Engineering an antibody Fv against the molybdopterin synthase catalytic subunit

This site on the molybdopterin synthase catalytic subunit poses an awkward chemical problem. It mixes acidic, basic and hydrophobic side chains across a helix and the neighbouring strands, so a binder has to cover the greasy parts without leaving the polar ones short of partners. Every structure and binding outcome here is computed rather than measured.

Target sequence: MIDNWLREIKENPQSKSAGMILIHNGIVRETSKDGKPVKGMKLSYDAKKLNEIIHDIKTKQGIVDVRVWINEGELKVGDDIMIVLVAGRLRTDVFPALQELVGKIKNEVVNEEEIF

Starting Fv: VH: EVQLQESGPSLVKPSQTLSLTCSVTGDSHGIVIWSWIRKFPGNKLEYMGYITLNGKTLYHPSLKSRISITRDTSKNQYYLQLNSVTTEDTATYYCASFLGPVWGAGTTVTVSS VL: DIVLTQSPATLSVTPGDSVSLSCRASQSVSDELHWYQQKSHESPRLLIKYASRRVSGIPSRFSGSGSGTDFTLSINSVETEDFGMYFCQQDYGDDDTFGGGTKLEIK

Predicted complex (target, then binder):
Amino acid sequence: MIDNWLREIKENPQSKSAGMILIHNGIVRETSKDGKPVKGMKLSYDAKKLNEIIHDIKTKQGIVDVRVWINEGELKVGDDIMIVLVAGRLRTDVFPALQELVGKIKNEVVNEEEIF
Amino acid sequence: EVQLQESGPSLVKPSQTLSLTCSVTGDSHGIVIWSWIRKFPGNKLEYMGYITLNGKTLYHPSLKSRISITRDTSKNQYYLQLNSVTTEDTATYYCASFLGPVWGAGTTVTVSS
Amino acid sequence: DIVLTQSPATLSVTPGDSVSLSCRASQSVSDELHWYQQKSHESPRLLIKYASRRVSGIPSRFSGSGSGTDFTLSINSVETEDFGMYFCQQDYGDDDTFGGGTKLEIK
Repeated sequence: MIDNWLREIKENPQSKSAGMILIHNGIVRETSKDGKPVKGMKLSYDAKKLNEIIHDIKTKQGIVDVRVWINEGELKVGDDIMIVLVAGRLRTDVFPALQELVGKIKNEVVNEEEIF
Repeated sequence: EVQLQESGPSLVKPSQTLSLTCSVTGDSHGIVIWSWIRKFPGNKLEYMGYITLNGKTLYHPSLKSRISITRDTSKNQYYLQLNSVTTEDTATYYCASFLGPVWGAGTTVTVSS
Repeated sequence: DIVLTQSPATLSVTPGDSVSLSCRASQSVSDELHWYQQKSHESPRLLIKYASRRVSGIPSRFSGSGSGTDFTLSINSVETEDFGMYFCQQDYGDDDTFGGGTKLEIK
């Protein structure tokens, strides 16, 4: 998935203005944020909210491409939660955009239920 | 810019399966939901269903027993299959992104003997 | 199913008139109500999303209002290019439906 996305972006003539690609890969940790042991995670997401958030991020200055994949169902420790890619002109465009996108996904899009 | 184009038969006999293809060109990677919508004679629109990035589908309850929406990401194509059609399935069929300005031009399908 | 009732069914006006189109939902859809225009021989075009958010590139003479069950699309100073069909759509939860449409036609 990631390798295909990188290849597609680099081969796309309309992405030539991209100077940076930044990727967030969320993974199920063996411990919760508070340090409790985790056996897995029950994950779902709101596809309609995700659609609108991606659209908003793509309209930001300097953003060339946005790609998101979010897992669903019961996940084990080490399984991917999500893969989020932002390609853009400059580091100063891309870092804030990825931070906002991942933040909104975690707060508004996904429902993560850790299994202890 | 992204473009959508529907293709498939213009005439299908009753009881057969209607199969349509939505071909996508251009940059579609910001699109999370791909929908099929149809317009009946008399200008009534029906939201048939959608497929997500992960392949999860949602179908209109009245169609759930006979509709299938699938995709081939390697071809950038989305498919509608409607089983056991009747003359009441005569419509113009559209593929569209969810709340997007992007709609296909539509393809008219007549169900007739 | 959430039923969307649009009124009037047909609205005959002269260019320059201002009009309001109504969409009533059979139960609350919060703000998840959207407006489309479909001109003759064209695909539907999204005008307003989430009751009041005008889509980029849509003229400012189009505006939307309402929440819950009662929604309005307003067109200030109708232009000749505005004649055609107008549909509301709701996507509340897993129930996506369209209204029956309002035809805007020249008087």

Numbering is sequential along each chain. HC and LC mark the antibody's heavy and light chains, and unprefixed residues belong to the target. Each mutant is built on, and compared with, the baseline, meaning the best design so far.

1. For LC D96E, we'd expect binding on par with the baseline's. This CDR-L3 aspartate forms a salt bridge with K48 on the target helix, and the longer glutamate keeps it, so either reach seems to serve. A bridge from LC R53 to D56 also appears, without evident benefit. The aspartate stays.

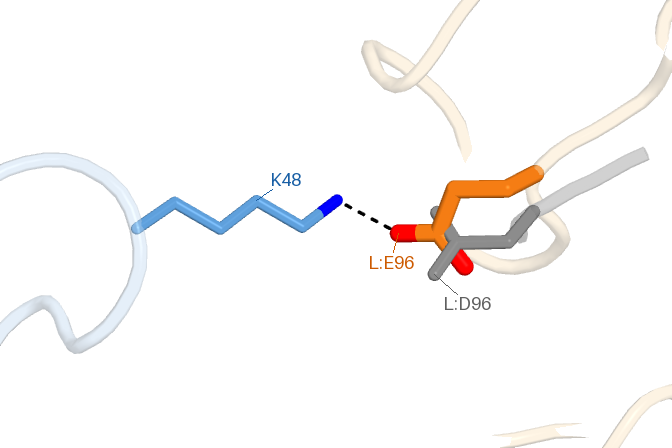
LC D96E beside target K48, with the old side chain in gray, the new one in orange and target residues in blue. In every panel, a dashed line is a polar contact in that particular model; the description keeps to bonds found in a majority of the models.

2. With HC V32Y/I33D/F98E and LC Y50P, predicted binding deteriorates sharply. The mutant cannot be placed reliably, so its contacts are unknown. In the baseline, HC V32, HC I33 and HC F98 together cover A47, K48, L50 and N51, while LC Y50 lies against E52. Losing so much hydrophobic packing is a plausible cause, but no single substitution can be blamed, and none is kept.

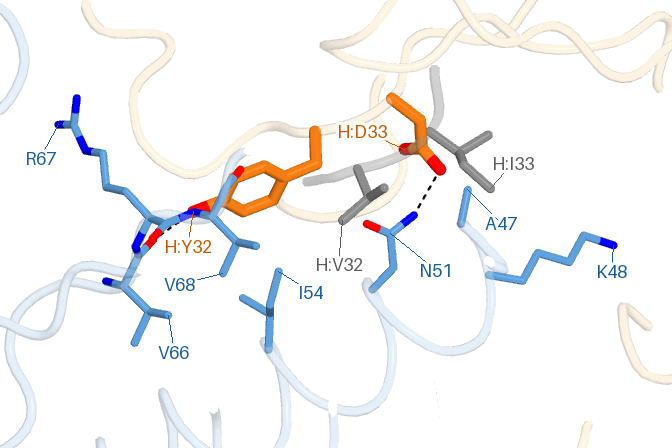
HC V32Y/I33D, shown with target A47, K48, N51 and I54.

3. Introducing HC P101Y raises predicted affinity. The CDR-H3 proline has no consistent contact with the target, whereas tyrosine packs against E52 and H55 and hydrogen-bonds to E52. A ring tipped with a hydroxyl probably suits this polar stretch because it can both cover surface and satisfy a carboxylate. Elsewhere, LC K49 gains a salt bridge to D56 and HC F98 loses a backbone hydrogen bond with N51. This becomes the baseline.

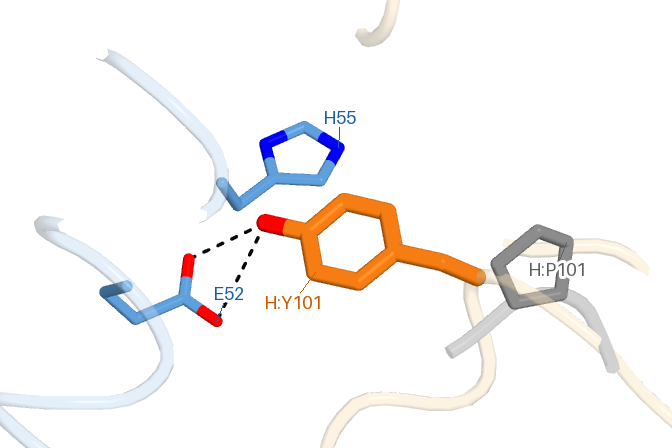
HC P101Y with target E52 and H55.

4. For HC F98L, we'd expect much weaker binding. Leucine packs against K48 and N51 just as the CDR-H3 phenylalanine does, so the contacts don't explain the drop. The broad, flat ring may fill this space or support the loop better than a branched side chain can. Phenylalanine stays.

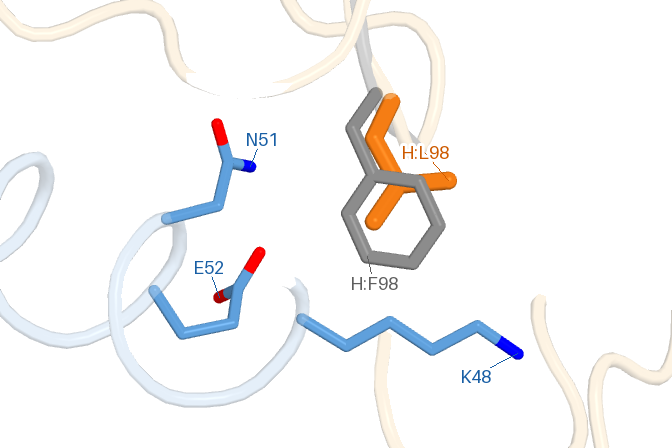
HC F98L with target K48, N51 and E52.

5. With HC N54S and LC R54L/V55A/D91A, predicted binding improves. In CDR-H2, the asparagine packs against Y45 and hydrogen-bonds to it and to the I70 backbone. Serine gives up I70 but adds a backbone hydrogen bond with Y45, plus packing and a hydrogen bond with E72. LC 54 and LC 55 make no lasting target contact before or after, and LC A91 retains the backbone hydrogen bond with K48. HC F98 now reaches E52, while LC K49 loses its bridge to that residue. The small hydroxyl may fit better, but the credit can't be divided, and all four substitutions carry forward.

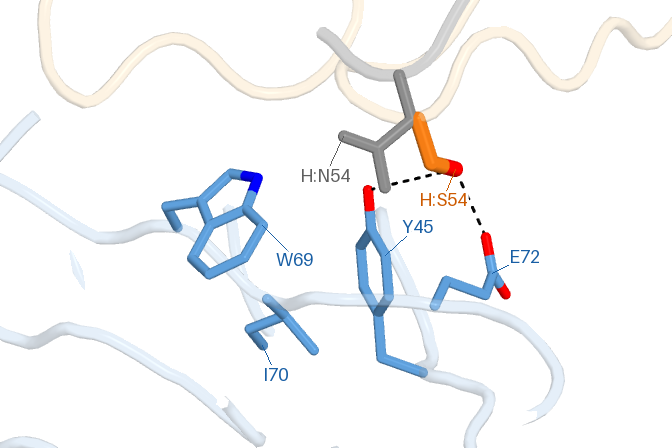
HC N54S with target Y45, W69, I70 and E72.

6. Introducing HC V32T/Y50R greatly lowers predicted affinity. Threonine adds a hydrogen bond to N51 but loses the CDR-H1 valine's packing against A47, L50 and N51. In CDR-H2, arginine replaces a ring resting on K48 with a positive charge close to that lysine. Lost packing and repulsion could each contribute, and contacts from HC S54 and HC F98 also thin out. New salt bridges to K48, E52 and K58 fail to compensate, so the baseline stands.

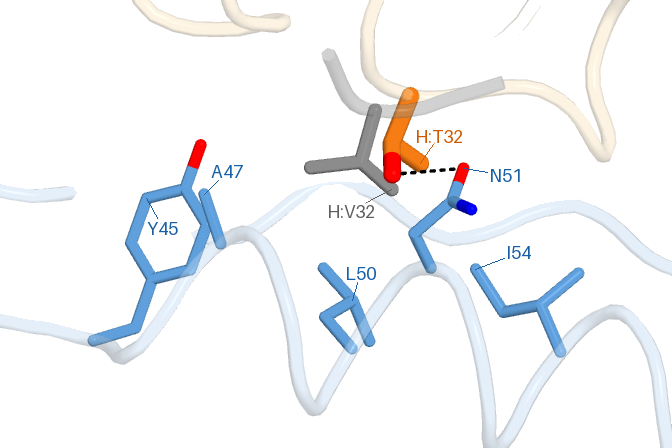
HC V32T with target Y45, A47, L50, N51 and I54.

7. For HC L53F/T57A, we'd expect stronger binding. The CDR-H2 leucine only grazes Y45 and V68, while phenylalanine settles against Y45 and L50. HC I33 gains a backbone hydrogen bond with N51, though HC S54 loses its backbone bond with Y45 and its packing against E72. HC 57 has no regular target contact in either form. The larger ring reaching a hydrophobic patch is the likelier explanation, although it isn't tested alone. Both substitutions join the baseline.

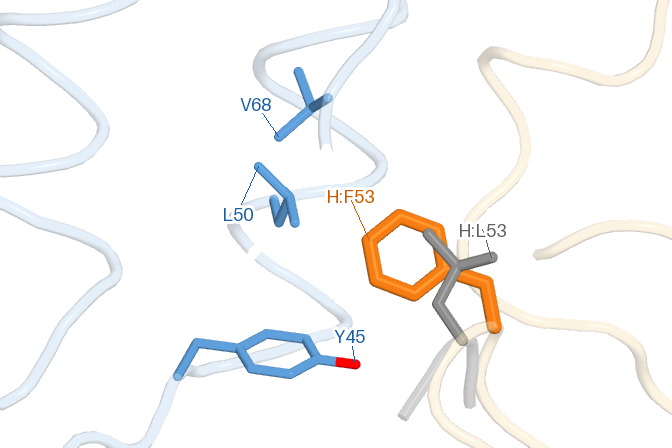
HC L53F with target Y45, L50 and V68.

8. With HC F53I/S54N and LC A91D/D96E, predicted binding worsens. Isoleucine, like the earlier leucine, merely brushes Y45 and V68, and the backbone bond between HC I33 and N51 disappears. The other three positions keep their contacts, including the hydrogen bonds from HC 54 to Y45 and E72. That points toward the missing ring at HC 53 without proving it. Nothing is kept.

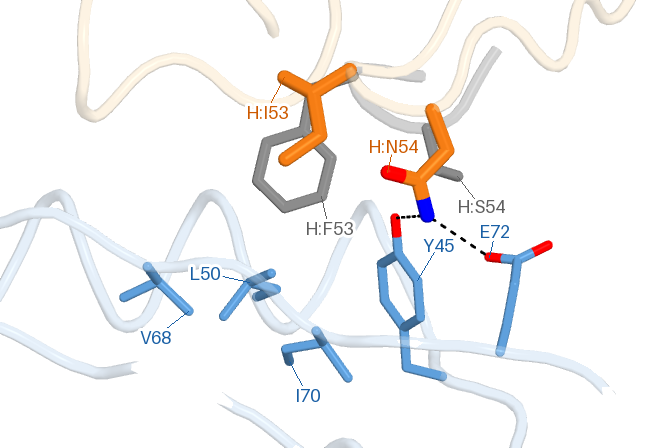
HC F53I/S54N with target Y45, L50, V68, I70 and E72.

9. Introducing HC I33Q/F98Y/Y101A and LC G93R cuts predicted affinity heavily. No trustworthy binding geometry emerges. The substitutions put polar groups into the packing around A47, K48 and N51, remove the ring lying on E52 and H55, and replace a glycine that hydrogen-bonds through the backbone with K48. Their separate effects can't be read from this mutant, and it is dropped.

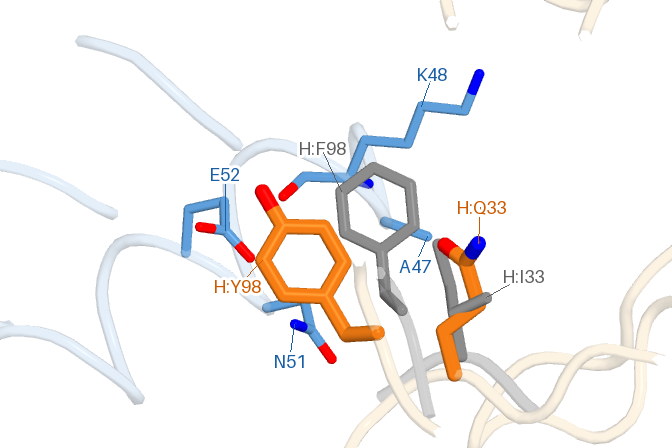
HC I33Q/F98Y with target A47, K48, N51 and E52, the mutant laid onto the earlier design's pose.

10. For HC I33T, we'd expect far weaker binding. The CDR-H1 isoleucine packs against A47 and K48 and has a backbone hydrogen bond with N51. Threonine keeps only the A47 contact, and a regained bridge between LC K49 and E52 doesn't rescue it. Lysine has a long hydrocarbon stem, which the smaller, more polar threonine probably cannot cover. Isoleucine stays.

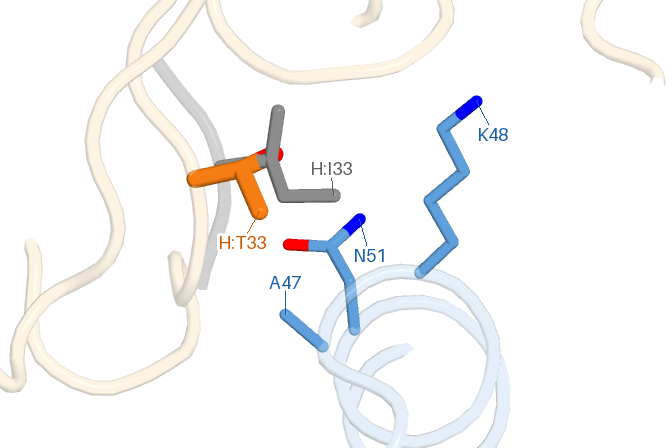
HC I33T with target A47, K48 and N51.

11. With HC V32E, predicted binding falls steeply. Glutamate retains valine's contacts with A47, L50 and N51, and even adds packing and a hydrogen bond with Y45. Meanwhile HC S54 loses its packing against Y45 and its hydrogen bond to E72. Partly burying a carboxylate beside A47 and L50 probably costs more than the new bond repays, and it may disturb CDR-H2. This fits mutant 6, where a polar residue also replaces the valine. The baseline is unchanged.

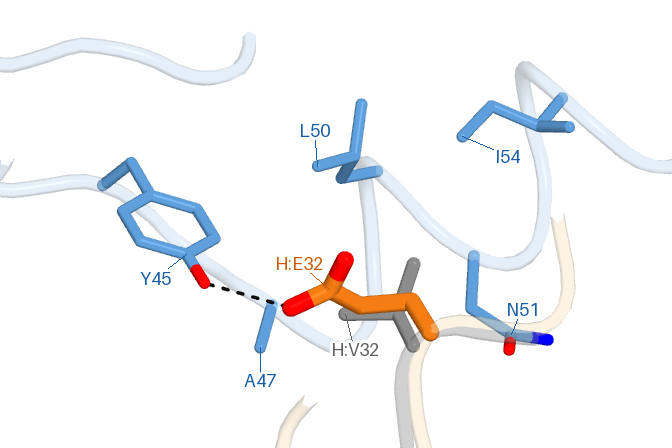
HC V32E with target Y45, A47, L50, N51 and I54.

12. Introducing LC G93R leaves predicted affinity about where it is. The hydrogen bond between this CDR-L3 position and K48 runs through the backbone and survives, while the arginine side chain finds no partner. HC L99 loses its packing against E52 at no apparent cost. So LC G93R alone is unlikely to account for mutant 9. With nothing gained, glycine stays.

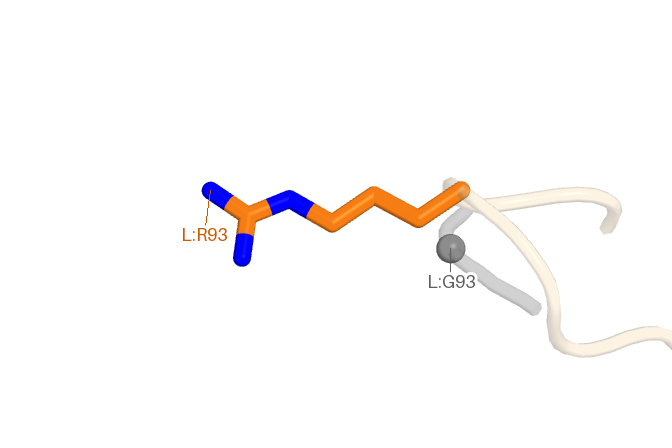
LC G93R, with no target residue close enough to be drawn.

13. For HC H29G/G30E/F98W with LC D96N, we'd expect much weaker binding. The complex is too uncertain to assign contacts. The substitutions remove the histidine that packs against and hydrogen-bonds to R67, add bulk and charge where glycine skims N51, I54, K58 and V66, enlarge the ring at HC 98, and neutralize a salt-bridge partner of K48. Any of these could matter, and none carries forward.

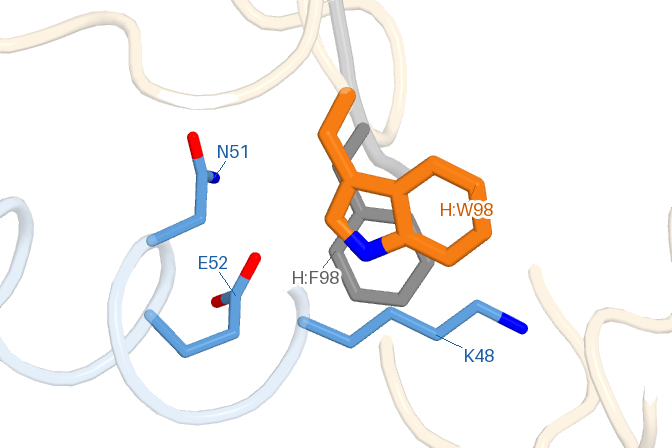
HC F98W with target K48, N51 and E52.

14. With HC L99F/Y101L, predicted binding deteriorates badly. Again there is no dependable pose. In the baseline both CDR-H3 residues lie against E52, and the tyrosine also hydrogen-bonds to it and covers H55. Leucine cannot supply that bond, which fits the gain in mutant 3, but phenylalanine at HC 99 might also crowd the loop. The pair is dropped.

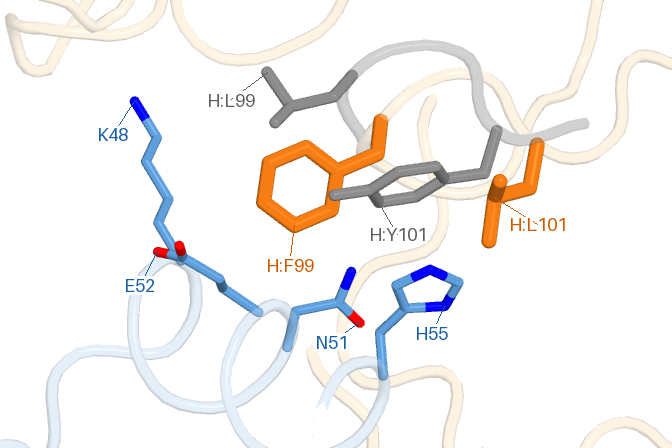
HC L99F/Y101L with target K48, N51, E52 and H55.

15. Introducing HC I33M and LC D96E lowers predicted affinity considerably. Methionine still packs against A47 and K48 but loses the backbone bond with N51, and HC Y50 comes away from K48. Glutamate keeps the K48 salt bridge and adds packing there. Since LC D96E is neutral on the starting design, methionine is the main suspect. Together with mutant 10, this suggests that HC 33 needs isoleucine's shape as well as its hydrophobicity. Neither substitution is kept.

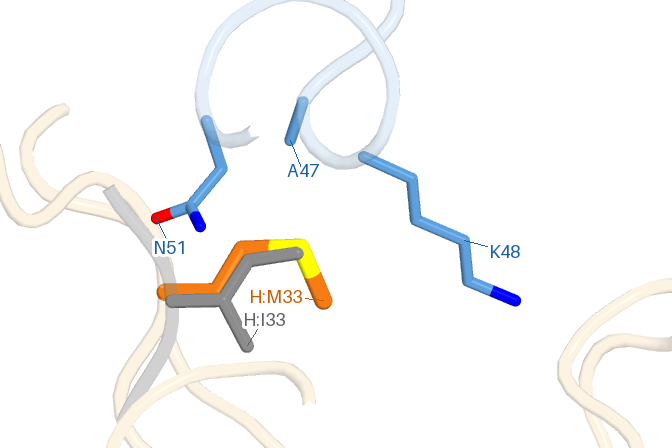
HC I33M with target A47, K48 and N51.

The best design overall is mutant 7, which carries HC L53F/N54S/T57A/P101Y and LC R54L/V55A/D91A. Its interface is modelled with confidence, and it is predicted to bind far better than the starting Fv.

Final Fv: VH: EVQLQESGPSLVKPSQTLSLTCSVTGDSHGIVIWSWIRKFPGNKLEYMGYITFSGKALYHPSLKSRISITRDTSKNQYYLQLNSVTTEDTATYYCASFLGYVWGAGTTVTVSS VL: DIVLTQSPATLSVTPGDSVSLSCRASQSVSDELHWYQQKSHESPRLLIKYASRLASGIPSRFSGSGSGTDFTLSINSVETEDFGMYFCQQAYGDDDTFGGGTKLEIK

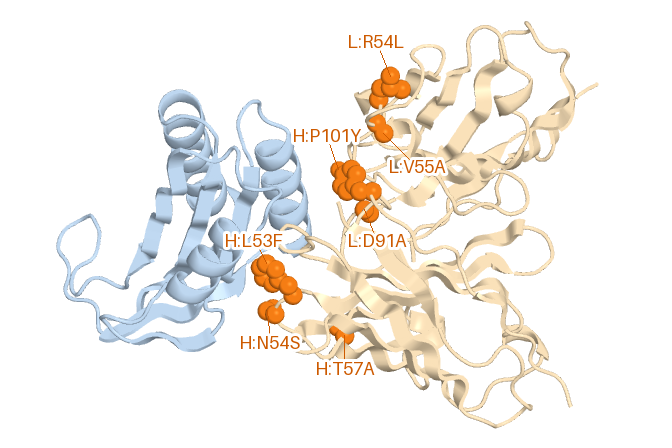
The whole final complex, with the target in pale blue, the binder in pale orange and side chains that differ from the start as orange spheres.

The predictions favor a close-fitting hydrophobic centre over A47, K48, L50 and N51, built from valine at HC 32, isoleucine at HC 33 and phenylalanine at HC 98. On either side they favor rings: tyrosine at HC 101 for E52 and H55 and, less directly tested, phenylalanine at HC 53 for Y45 and L50. The best design also has a small hydroxyl at HC 54 for Y45 and E72, and histidine at HC 29 against R67. It surrounds K48 with HC Y50, backbone hydrogen bonds from LC 91 and LC 93, and an acid at LC 96, where either length appears acceptable.

They disfavor polar or charged replacements at HC 32 and HC 33, leucine at HC 98 and, more tentatively, a positive charge at HC 50 next to K48. Extra salt bridges and hydrogen bonds do not make up for disturbed central packing in these models.